# Designing a nanobody against an Rrf2 family regulator

How can a binder cover greasy side chains while also accommodating the charges beside them? That is the problem posed by this largely helical site on a bacterial Rrf2 family transcriptional regulator, where leucine, valine and phenylalanine lie among lysines and acidic residues. Every structure and binding outcome here is computed, and none is measured.

Target sequence: MLLSRPTTYAVRALLYLAKQDSAVPILAPTIAKEEHLPAPFLAKLLRTLAEAKILTSNRGPGGGYKLAKSPEQISLQDVSVLFDGLTLANECLLGYGRCSDTTPCPVHKLWGPRKTYMQEFLRETTIASLLSLESSRVGPVIDDTKRGRRKTTKYK

Starting nanobody: QVQLVESGGGLVQSGDSLRLSCTASGRIDFFIKVGWYRQAPGKRRELVADIYVAGDTDYADSVKGRFTISRDNTKDTVYLQMNSLKPEDTAVYYCNALDRSARKRYWGKGTQVTVSS

The predicted pose of the binder on its target:
Amino acid sequence: MLLSRPTTYAVRALLYLAKQDSAVPILAPTIAKEEHLPAPFLAKLLRTLAEAKILTSNRGPGGGYKLAKSPEQISLQDVSVLFDGLTLANECLLGYGRCSDTTPCPVHKLWGPRKTYMQEFLRETTIASLLSLESSRVGPVIDDTKRGRRKTTKYK
Amino acid sequence: QVQLVESGGGLVQSGDSLRLSCTASGRIDFFIKVGWYRQAPGKRRELVADIYVAGDTDYADSVKGRFTISRDNTKDTVYLQMNSLKPEDTAVYYCNALDRSARKRYWGKGTQVTVSS
């Protein structure tokens, strides 16, 4: 997958918030319900987005999340680097670790230009551009609540 | 378990420049943000500058135009260029990183910056 599950869920949440024209913050459980996303997992993603200044969060009655930037200012790359770092930019397609011109994997010359094109796509594609294209073409909503069954762990 | 190591502090005169470095033992692109805080004697620790993983920056009003935060992801290092230093900038400067979960902060041990008249 080009985008990780955390990134895809974050983008769906951002699209939802952008559609709402949200003068009013929206609660995490509401977003999870409307987008059919696992609520505990989404809550973690929204917190990360708020700390990254992509969302604002309000506490108390009438609280929730809303966009902190206009949809034109939020690229898919912004969201992807937040959850996955520079993995797409730096890692080998075949999983040999970091590829470079000095330590190329077998497909480096073929993959390089395509990776660059995909990185340009992520940089140029914003929440606003997805809104203008997507609103009438959303396919069937996949219920991800069962995939995201909560696990309590003390890992870092 | 990430360690942050600051360097570049010292004693300088008013008007001088210093560059601080903060090097992480892990990848800095795995944090929401990495930045600098400072604490002067008798004062609370305050934010100086943050750089977010996507590239956005924040600065305290007292340092805008004089300080610049930047990073080099290949060296896992964040820099604070401090120009036009004033005695009021005298403090211990701490590197800070906020992890992706937004729950865990890592702190360096700090580096002393002293600006004399």
């Amino acid at each position: 997958m080009l985008l990780s599950r955390p990134t895809t869920y974050a983008v769906r949440a951002l699209l939802y918030l952008a559609k709402q024209d949200s003068a009013v913050p929206i609660l995490a459980p509401t977003i999870a319900k409307e987008e059919h996303l696992p609520a505990p997992f989404l809550a973690k993603l929204l917190r990360t987005l708020a700390e990254a200044k992509i969302l604002t969060s309000n506490r108390g009655p009438g609280g929730g999340y809303k966009l902190a930037k206009s949809p034109e200012q939020i690229s898919l790359q912004d969201v992807s680097v937040l959850f996955d770092g520079l993995t797409l930019a730096n890692e080998c397609l075949l999983g040999y670790g970091r590829c470079s011109d000095t330590t190329p994997c077998p497909v480096h010359k073929l993959w390089g230009p395509r990776k660059t094109y995909m990185q340009e796509f992520l940089r140029e594609t914003t929440i606003a551009s997805l809104l203008s294209l997507e609103s009438s073409r959303v396919g069937p909503v996949i219920d991800d609540t069962k995939r995201g069954r909560r696990k309590t762990t003390k890992y870092k | 378990q990430v360690q942050l190591v600051e360097s570049g502090g010292g004693l300088v005169q008013s008007g001088d420049s210093l560059r601080l470095s903060c090097t992480a033992s892990g990848r800095i692109d795995f944090f929401i943000k990495v930045g600098w805080y400072r604490q002067a004697p008798g004062k609370r620790r305050e934010l100086v500058a943050d750089i977010y993983v996507a590239g956005d920056t924040d600065y305290a009003d007292s340092v805008k135009g004089r300080f610049t935060i930047s990073r080099d992801n290949t060296k896992d290092t964040v820099y604070l260029q401090m120009n036009s230093l004033k005695p009021e900038d005298t403090a211990v400067y701490y590197c800070n990183a906020l992890d992706r979960s937004a729950r865990k902060r890592y702190w360096g041990k700090g580096t002393q910056v002293t600006v004399s008249s």

Numbering is sequential along each chain and follows no antibody scheme. Target residues are identified as such, and all others belong to the nanobody, whose binding loops are CDR1, CDR2 and CDR3. Each variant is made from and compared with the parent, meaning the best design so far.

1. For the Arg27 to Ala variant, predicted binding strength shrinks sharply. In the parent, this CDR1 arginine sits near the target's Arg98, so removing it might be expected to relieve repulsion. Yet the variant cannot be placed reliably on the target, and the old contacts do not explain the loss. Arg27 stays.

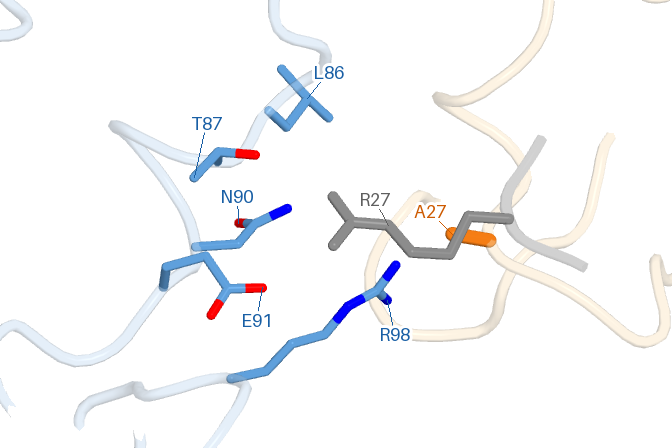
Arg27 to Ala near target Leu86 and Arg98, with the old side chain gray, the new one orange and target residues blue. These views use one predicted model apiece and draw its polar contacts as dashes; only those that persist from model to model count as bonds in the text.

2. If Asp29 to Trp, Tyr52 to Phe and Arg100 to Lys were made together, predicted binding would be compromised. Asp29 in CDR1 hydrogen-bonds to the backbone of target Leu86, Arg100 in CDR3 does likewise with target Phe83, and Tyr52 in CDR2 rests against target Ala52 and Lys53. Disturbed hydrogen bonds could be responsible, but the variant's placement is uncertain and no mutation can be singled out.

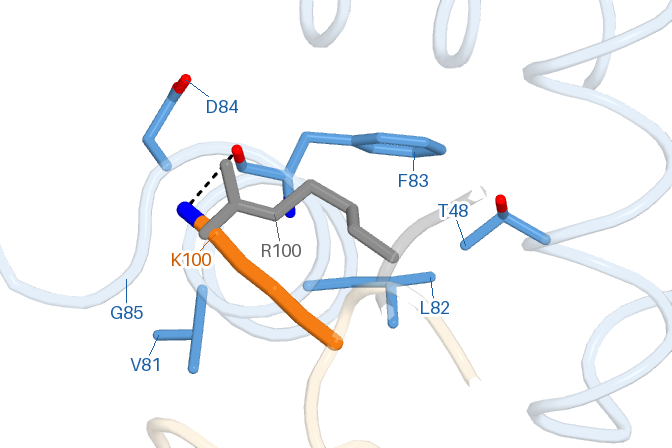
Arg100 to Lys beside target Thr48, Leu82 and Phe83.

3. Ile32 to Met, Ala102 to Leu and Arg103 to Lys may render the nanobody far less potent than the parent in modelled binding. Ile32 in CDR1 nestles among target Thr48, Glu51, Ala52 and Leu82. In CDR3, Ala102 meets target Arg47 and Glu51, while Arg103 lies near that same arginine. Leucine might crowd a spot that suits alanine, though there is no dependable structure to show it.

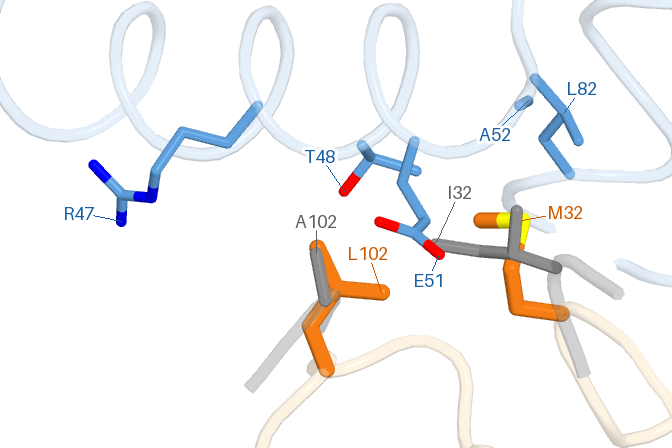
Ile32 to Met and Ala102 to Leu with target Arg47, Glu51 and Leu82.

4. With Ile32 to Met, Val53 to Ile and Ala54 to Leu, the variant is predicted to bind tighter than the parent. In CDR2, Ala54 reaches only target Asp78, whereas leucine also reaches target Ile54 and Val81. Ile53 keeps valine's contacts with target Val81 and Leu82, and Met32 keeps its predecessor's neighbours except target Thr48. Elsewhere, Asp56 gains contact with target Lys53, while Asp29 loses its hydrogen bond. Fuller hydrophobic packing is a plausible cause, but the credit belongs to the set. All three mutations are carried forward.

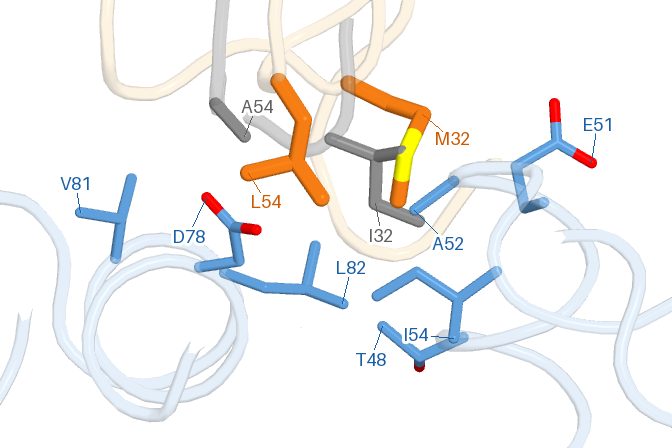
Ile32 to Met and Ala54 to Leu with target Glu51, Ile54, Asp78, Val81 and Leu82.

5. Computed binding strength for the Asp56 to Gln variant seems lower than for the parent. Glutamine at this CDR2 position still leans against target Lys53 but, being neutral, cannot keep aspartate's salt bridge to target Lys69. The negative charge therefore appears useful, and Asp56 is retained.

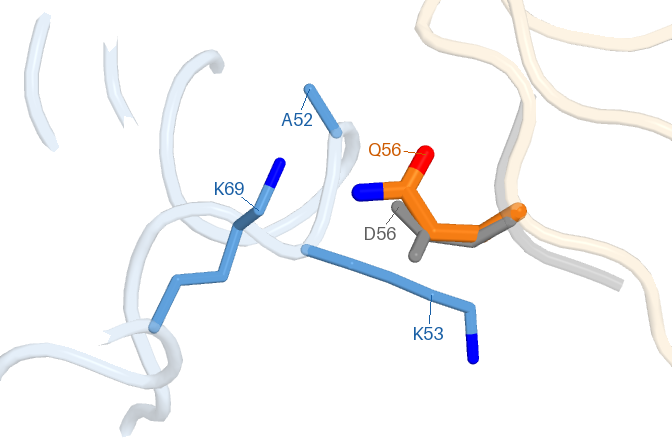
Asp56 to Gln beside target Lys53 and Lys69.

6. For the Leu54 to Arg variant, predicted binding strength falls steeply. Leucine lies against target Ile54, Asp78 and Val81. Arginine could in principle pair with the aspartate, but no trustworthy arrangement emerges. The likely difficulty is fitting a long, charged side chain among nonpolar neighbours.

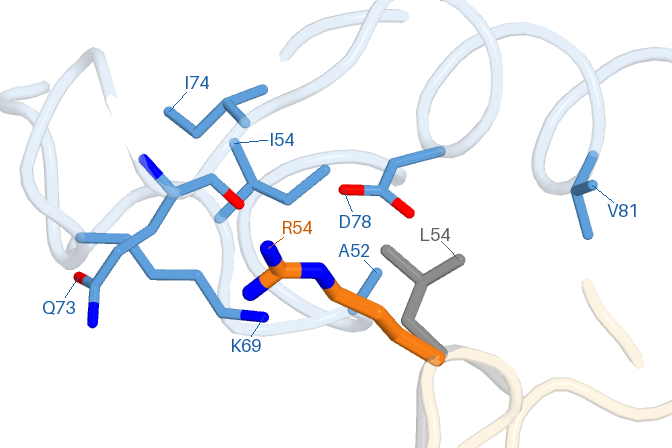
Leu54 to Arg, laid onto the parent's pose, with target Ile54, Lys69, Asp78 and Val81.

7. Making Phe30 to Gly, Arg100 to Ala and Ser101 to Phe together would be expected to compromise binding. Position 30 in CDR1 has no lasting contact before or after. In CDR3, alanine gives up the hydrogen bond that Arg100 now makes to the backbone of target Val81, while Phe101 gains contact with target Leu82, Phe83 and Asp84. Leu54 also slips away from target Val81. New contacts alone do not ensure a gain, and this variant cannot separate the three effects.

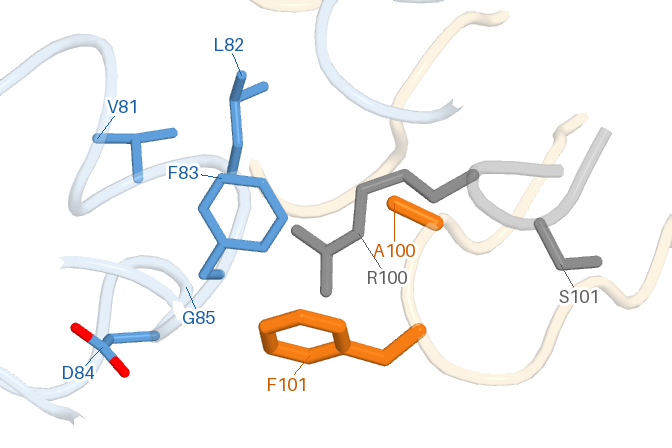
Arg100 to Ala and Ser101 to Phe along target Val81 through Gly85.

8. Asp29 to Val, Asp56 to Tyr and Ala102 to His are predicted to render the nanobody a much less potent binder. In the parent, Asp29 touches target Leu86, Asp56 pairs with target Lys69, and Ala102 touches target Glu51. Tyrosine cannot supply that salt bridge, echoing variant 5, but without a reliable pose each mutation's share is unknown.

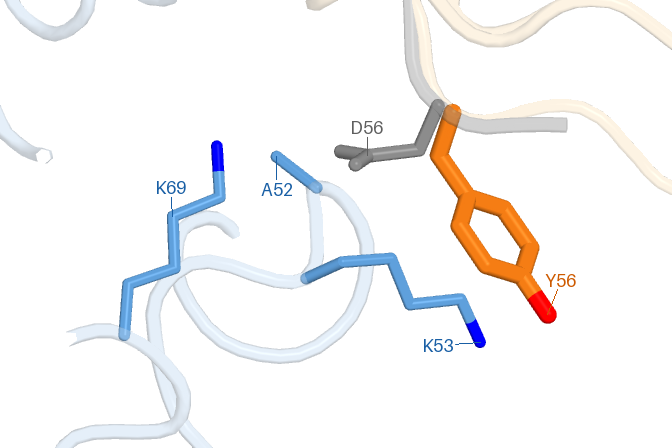
Asp56 to Tyr beside target Ala52, Lys53 and Lys69.

9. With Arg100 to Ala alone, the variant is predicted to bind far tighter than the parent. The hydrogen bond to target Val81 gives way to alanine sitting against target Leu82, and the nanobody shifts. Phe30 now settles onto target Val81, Leu86 and Ala89, and Arg27 moves clear of target Arg98, although Asp29 leaves target Leu86 and Leu54 leaves target Val81. Removing the bulky arginine seems to permit a better overall fit, which suggests that the trouble in variant 7 comes from one or both accompanying mutations. This becomes the parent.

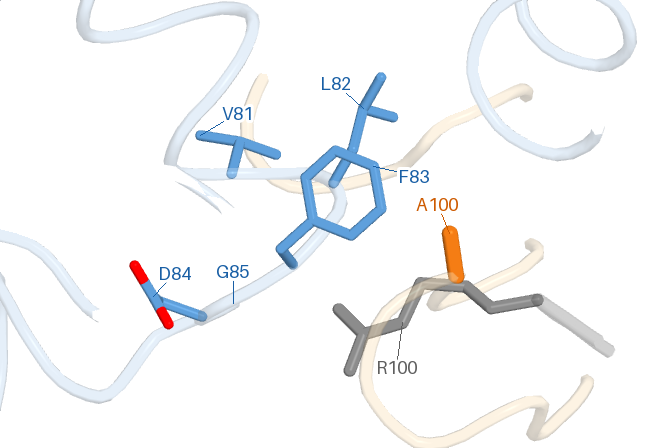
Arg100 to Ala beside target Val81, Leu82 and Phe83.

10. Modelled binding for the variant with Phe30 to Ile, Ala100 to Glu and Ser101 to Phe seems far weaker than for the parent. In a shifted pose, Ile30 loses the ring's contacts and Glu100 sits near the like charge of target Glu51. The parent's Ser101 shares a backbone-to-backbone hydrogen bond with target Leu82 and touches target Phe83 and Asp84, whereas Phe101 only grazes that leucine. Any of these changes could contribute.

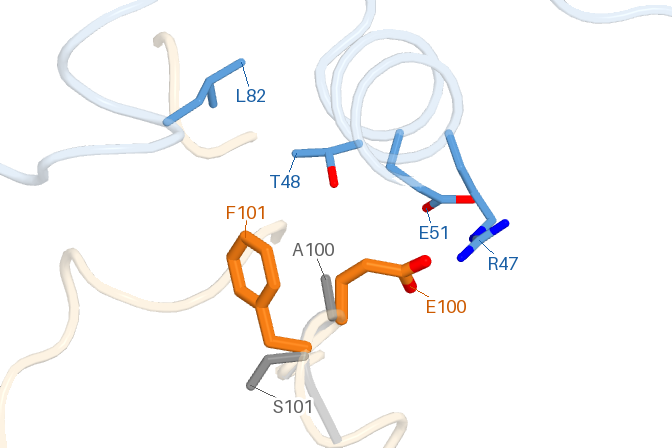
Ser101 to Phe and Ala100 to Glu near target Glu51 and Leu82, with the parent laid onto the new pose.

11. If Asp56 to Ala, Asp58 to Glu and Ala100 to Tyr were made, predicted binding would be severely compromised. The parent's Asp56 and Asp58 in CDR2 pair with target Lys69 and Lys53, respectively. The mutations remove one charge, extend the other, and restore bulk beside target Leu82. Variants 5 and 9 cast suspicion on the first and last changes, though the bound structure is unresolved.

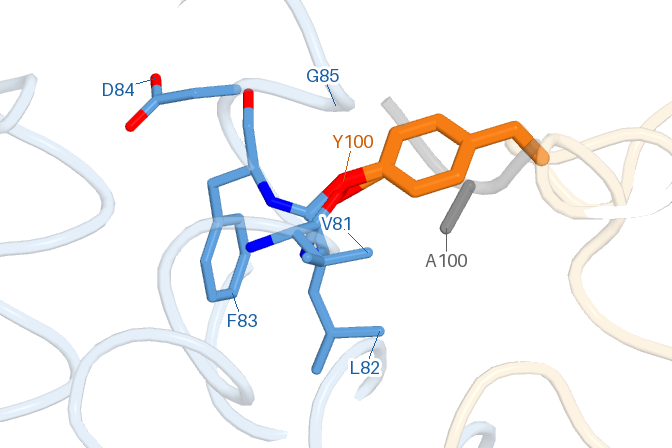
Ala100 to Tyr beside target Val81, Leu82 and Phe83.

12. Phe30 to Ala, Leu54 to Tyr and Ser101 to Gln may leave the nanobody far less potent in computed binding. Alanine lacks the ring that covers target Val81, Leu86 and Ala89. Tyrosine must fit where leucine meets target Ile54, Lys69 and Asp78, and glutamine enlarges a residue held close to the target's backbone. Lost packing and crowding are both possible, but no convincing pose distinguishes them.

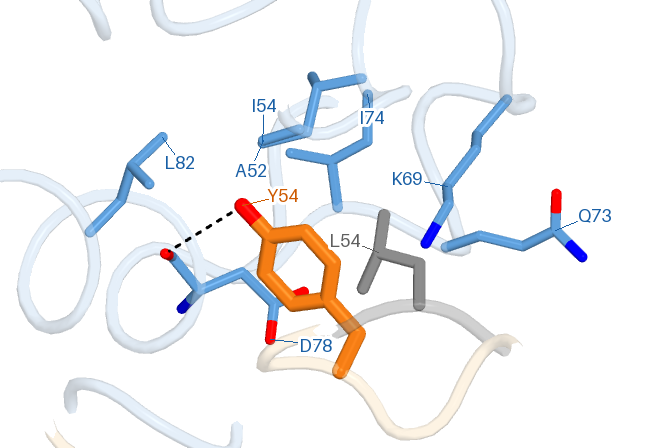
Leu54 to Tyr among target Ile54, Lys69 and Asp78.

13. With Phe30 to Ile alone, the variant is predicted to bind much more weakly than the parent. Isoleucine keeps no stable hold on target Val81, Leu86 or Ala89. Hydrophobicity by itself seems insufficient, probably because a shorter, branched side chain lacks the ring's reach and flat face. This mutation could account for much of the loss in variant 10.

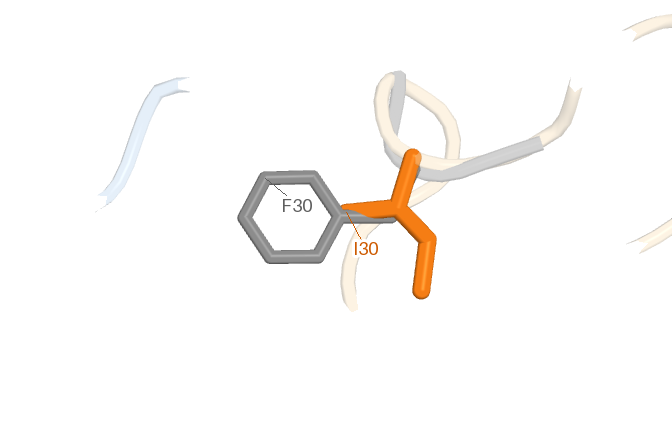
Phe30 to Ile, with the parent laid onto the new pose and no target residue near enough to draw.

14. Predicted binding strength with Arg27 to Leu, Phe30 to Leu and Asp58 to Thr is far lower than for the parent. Arg27 only brushes target Gln77, while Leu27 reaches target Leu86. Leu30 also touches that leucine but misses target Val81 and Ala89, and Thr58 forfeits the salt bridge to target Lys53. These losses plausibly outweigh the new contact.

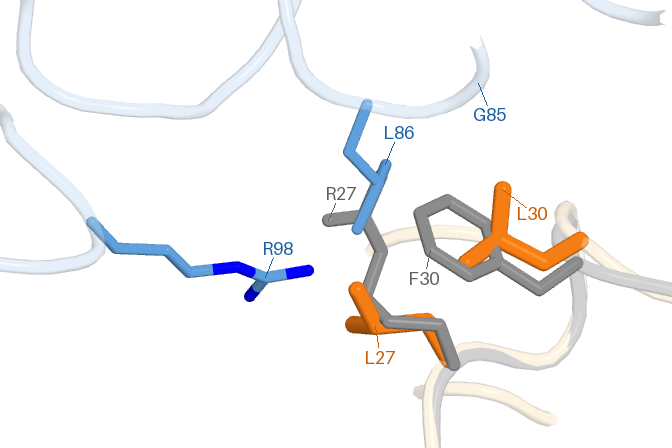
Phe30 to Leu and Arg27 to Leu near target Gly85, Leu86 and Arg98, with the parent laid onto the new pose.

15. For the variant with Tyr52 to Ile, Ser101 to Arg and Arg103 to Lys, expected binding strength drops greatly. In the parent, Tyr52 lies against target Ala52 and Lys53, Ser101 hugs target Leu82 through Asp84, and Arg103 forms a salt bridge with target Glu51. Arginine may be too large for position 101, but the variant's placement is too uncertain to assign a cause.

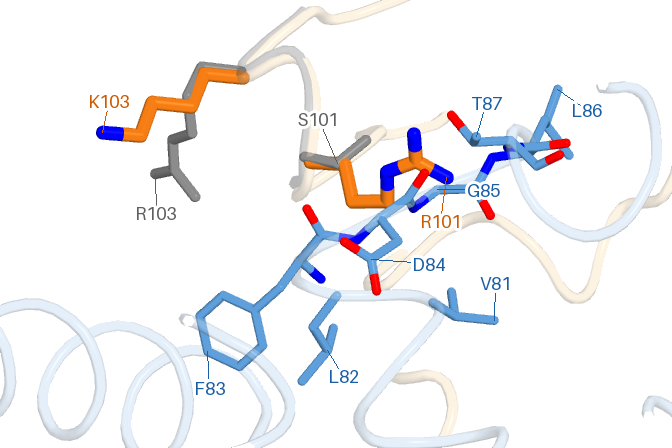
Ser101 to Arg and Arg103 to Lys, laid onto the parent's pose, along target Val81 through Thr87.

16. If Met32 to Asp were made, modelled binding would be badly compromised. Methionine lies against target Glu51, Ala52 and Leu82, and no dependable pose survives its replacement. Aspartate presumably sacrifices nonpolar contact while bringing a negative charge near the glutamate.

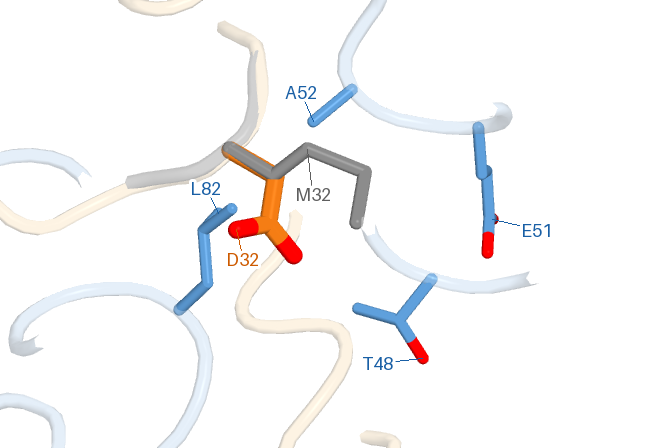
Met32 to Asp, laid onto the parent's pose, with target Glu51, Ala52 and Leu82.

The best design overall is variant 9, carrying Ile32 to Met, Val53 to Ile, Ala54 to Leu and Arg100 to Ala. Its interface is modelled with confidence, and it is predicted to bind far better than the starting nanobody.

Final sequence: QVQLVESGGGLVQSGDSLRLSCTASGRIDFFMKVGWYRQAPGKRRELVADIYILGDTDYADSVKGRFTISRDNTKDTVYLQMNSLKPEDTAVYYCNALDASARKRYWGKGTQVTVSS

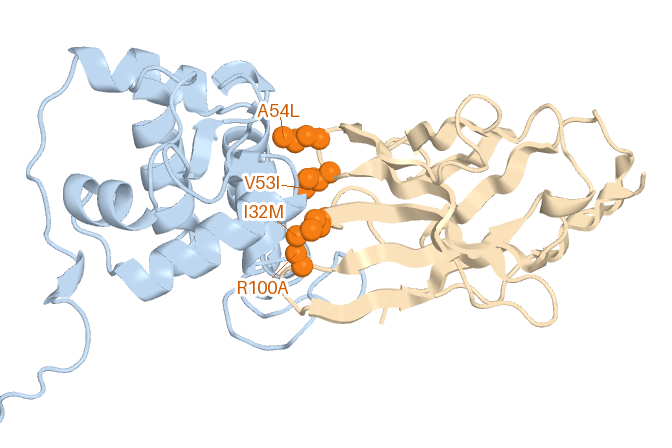
The final complex, with the target pale blue, the nanobody pale orange and the side chains that differ from the start as orange spheres.

For this target, the predictions favor a closely fitted hydrophobic centre bordered by complementary charges. Single mutations give the clearest support to a small Ala100 against target Leu82, an aromatic Phe30 across target Val81, Leu86 and Ala89, nonpolar side chains at positions 32 and 54, and an acidic Asp56 facing target Lys69. Evidence from combined mutations is less direct, but it supports keeping the packing of Tyr52 and Ile53, a compact Ser101 beside the target's backbone, and the salt bridges from Asp58 to target Lys53 and from Arg103 to target Glu51.

The predictions disfavor burying charge at position 32 or 54, neutralizing position 56, putting bulk at position 100, and replacing the ring at position 30 with a smaller aliphatic side chain.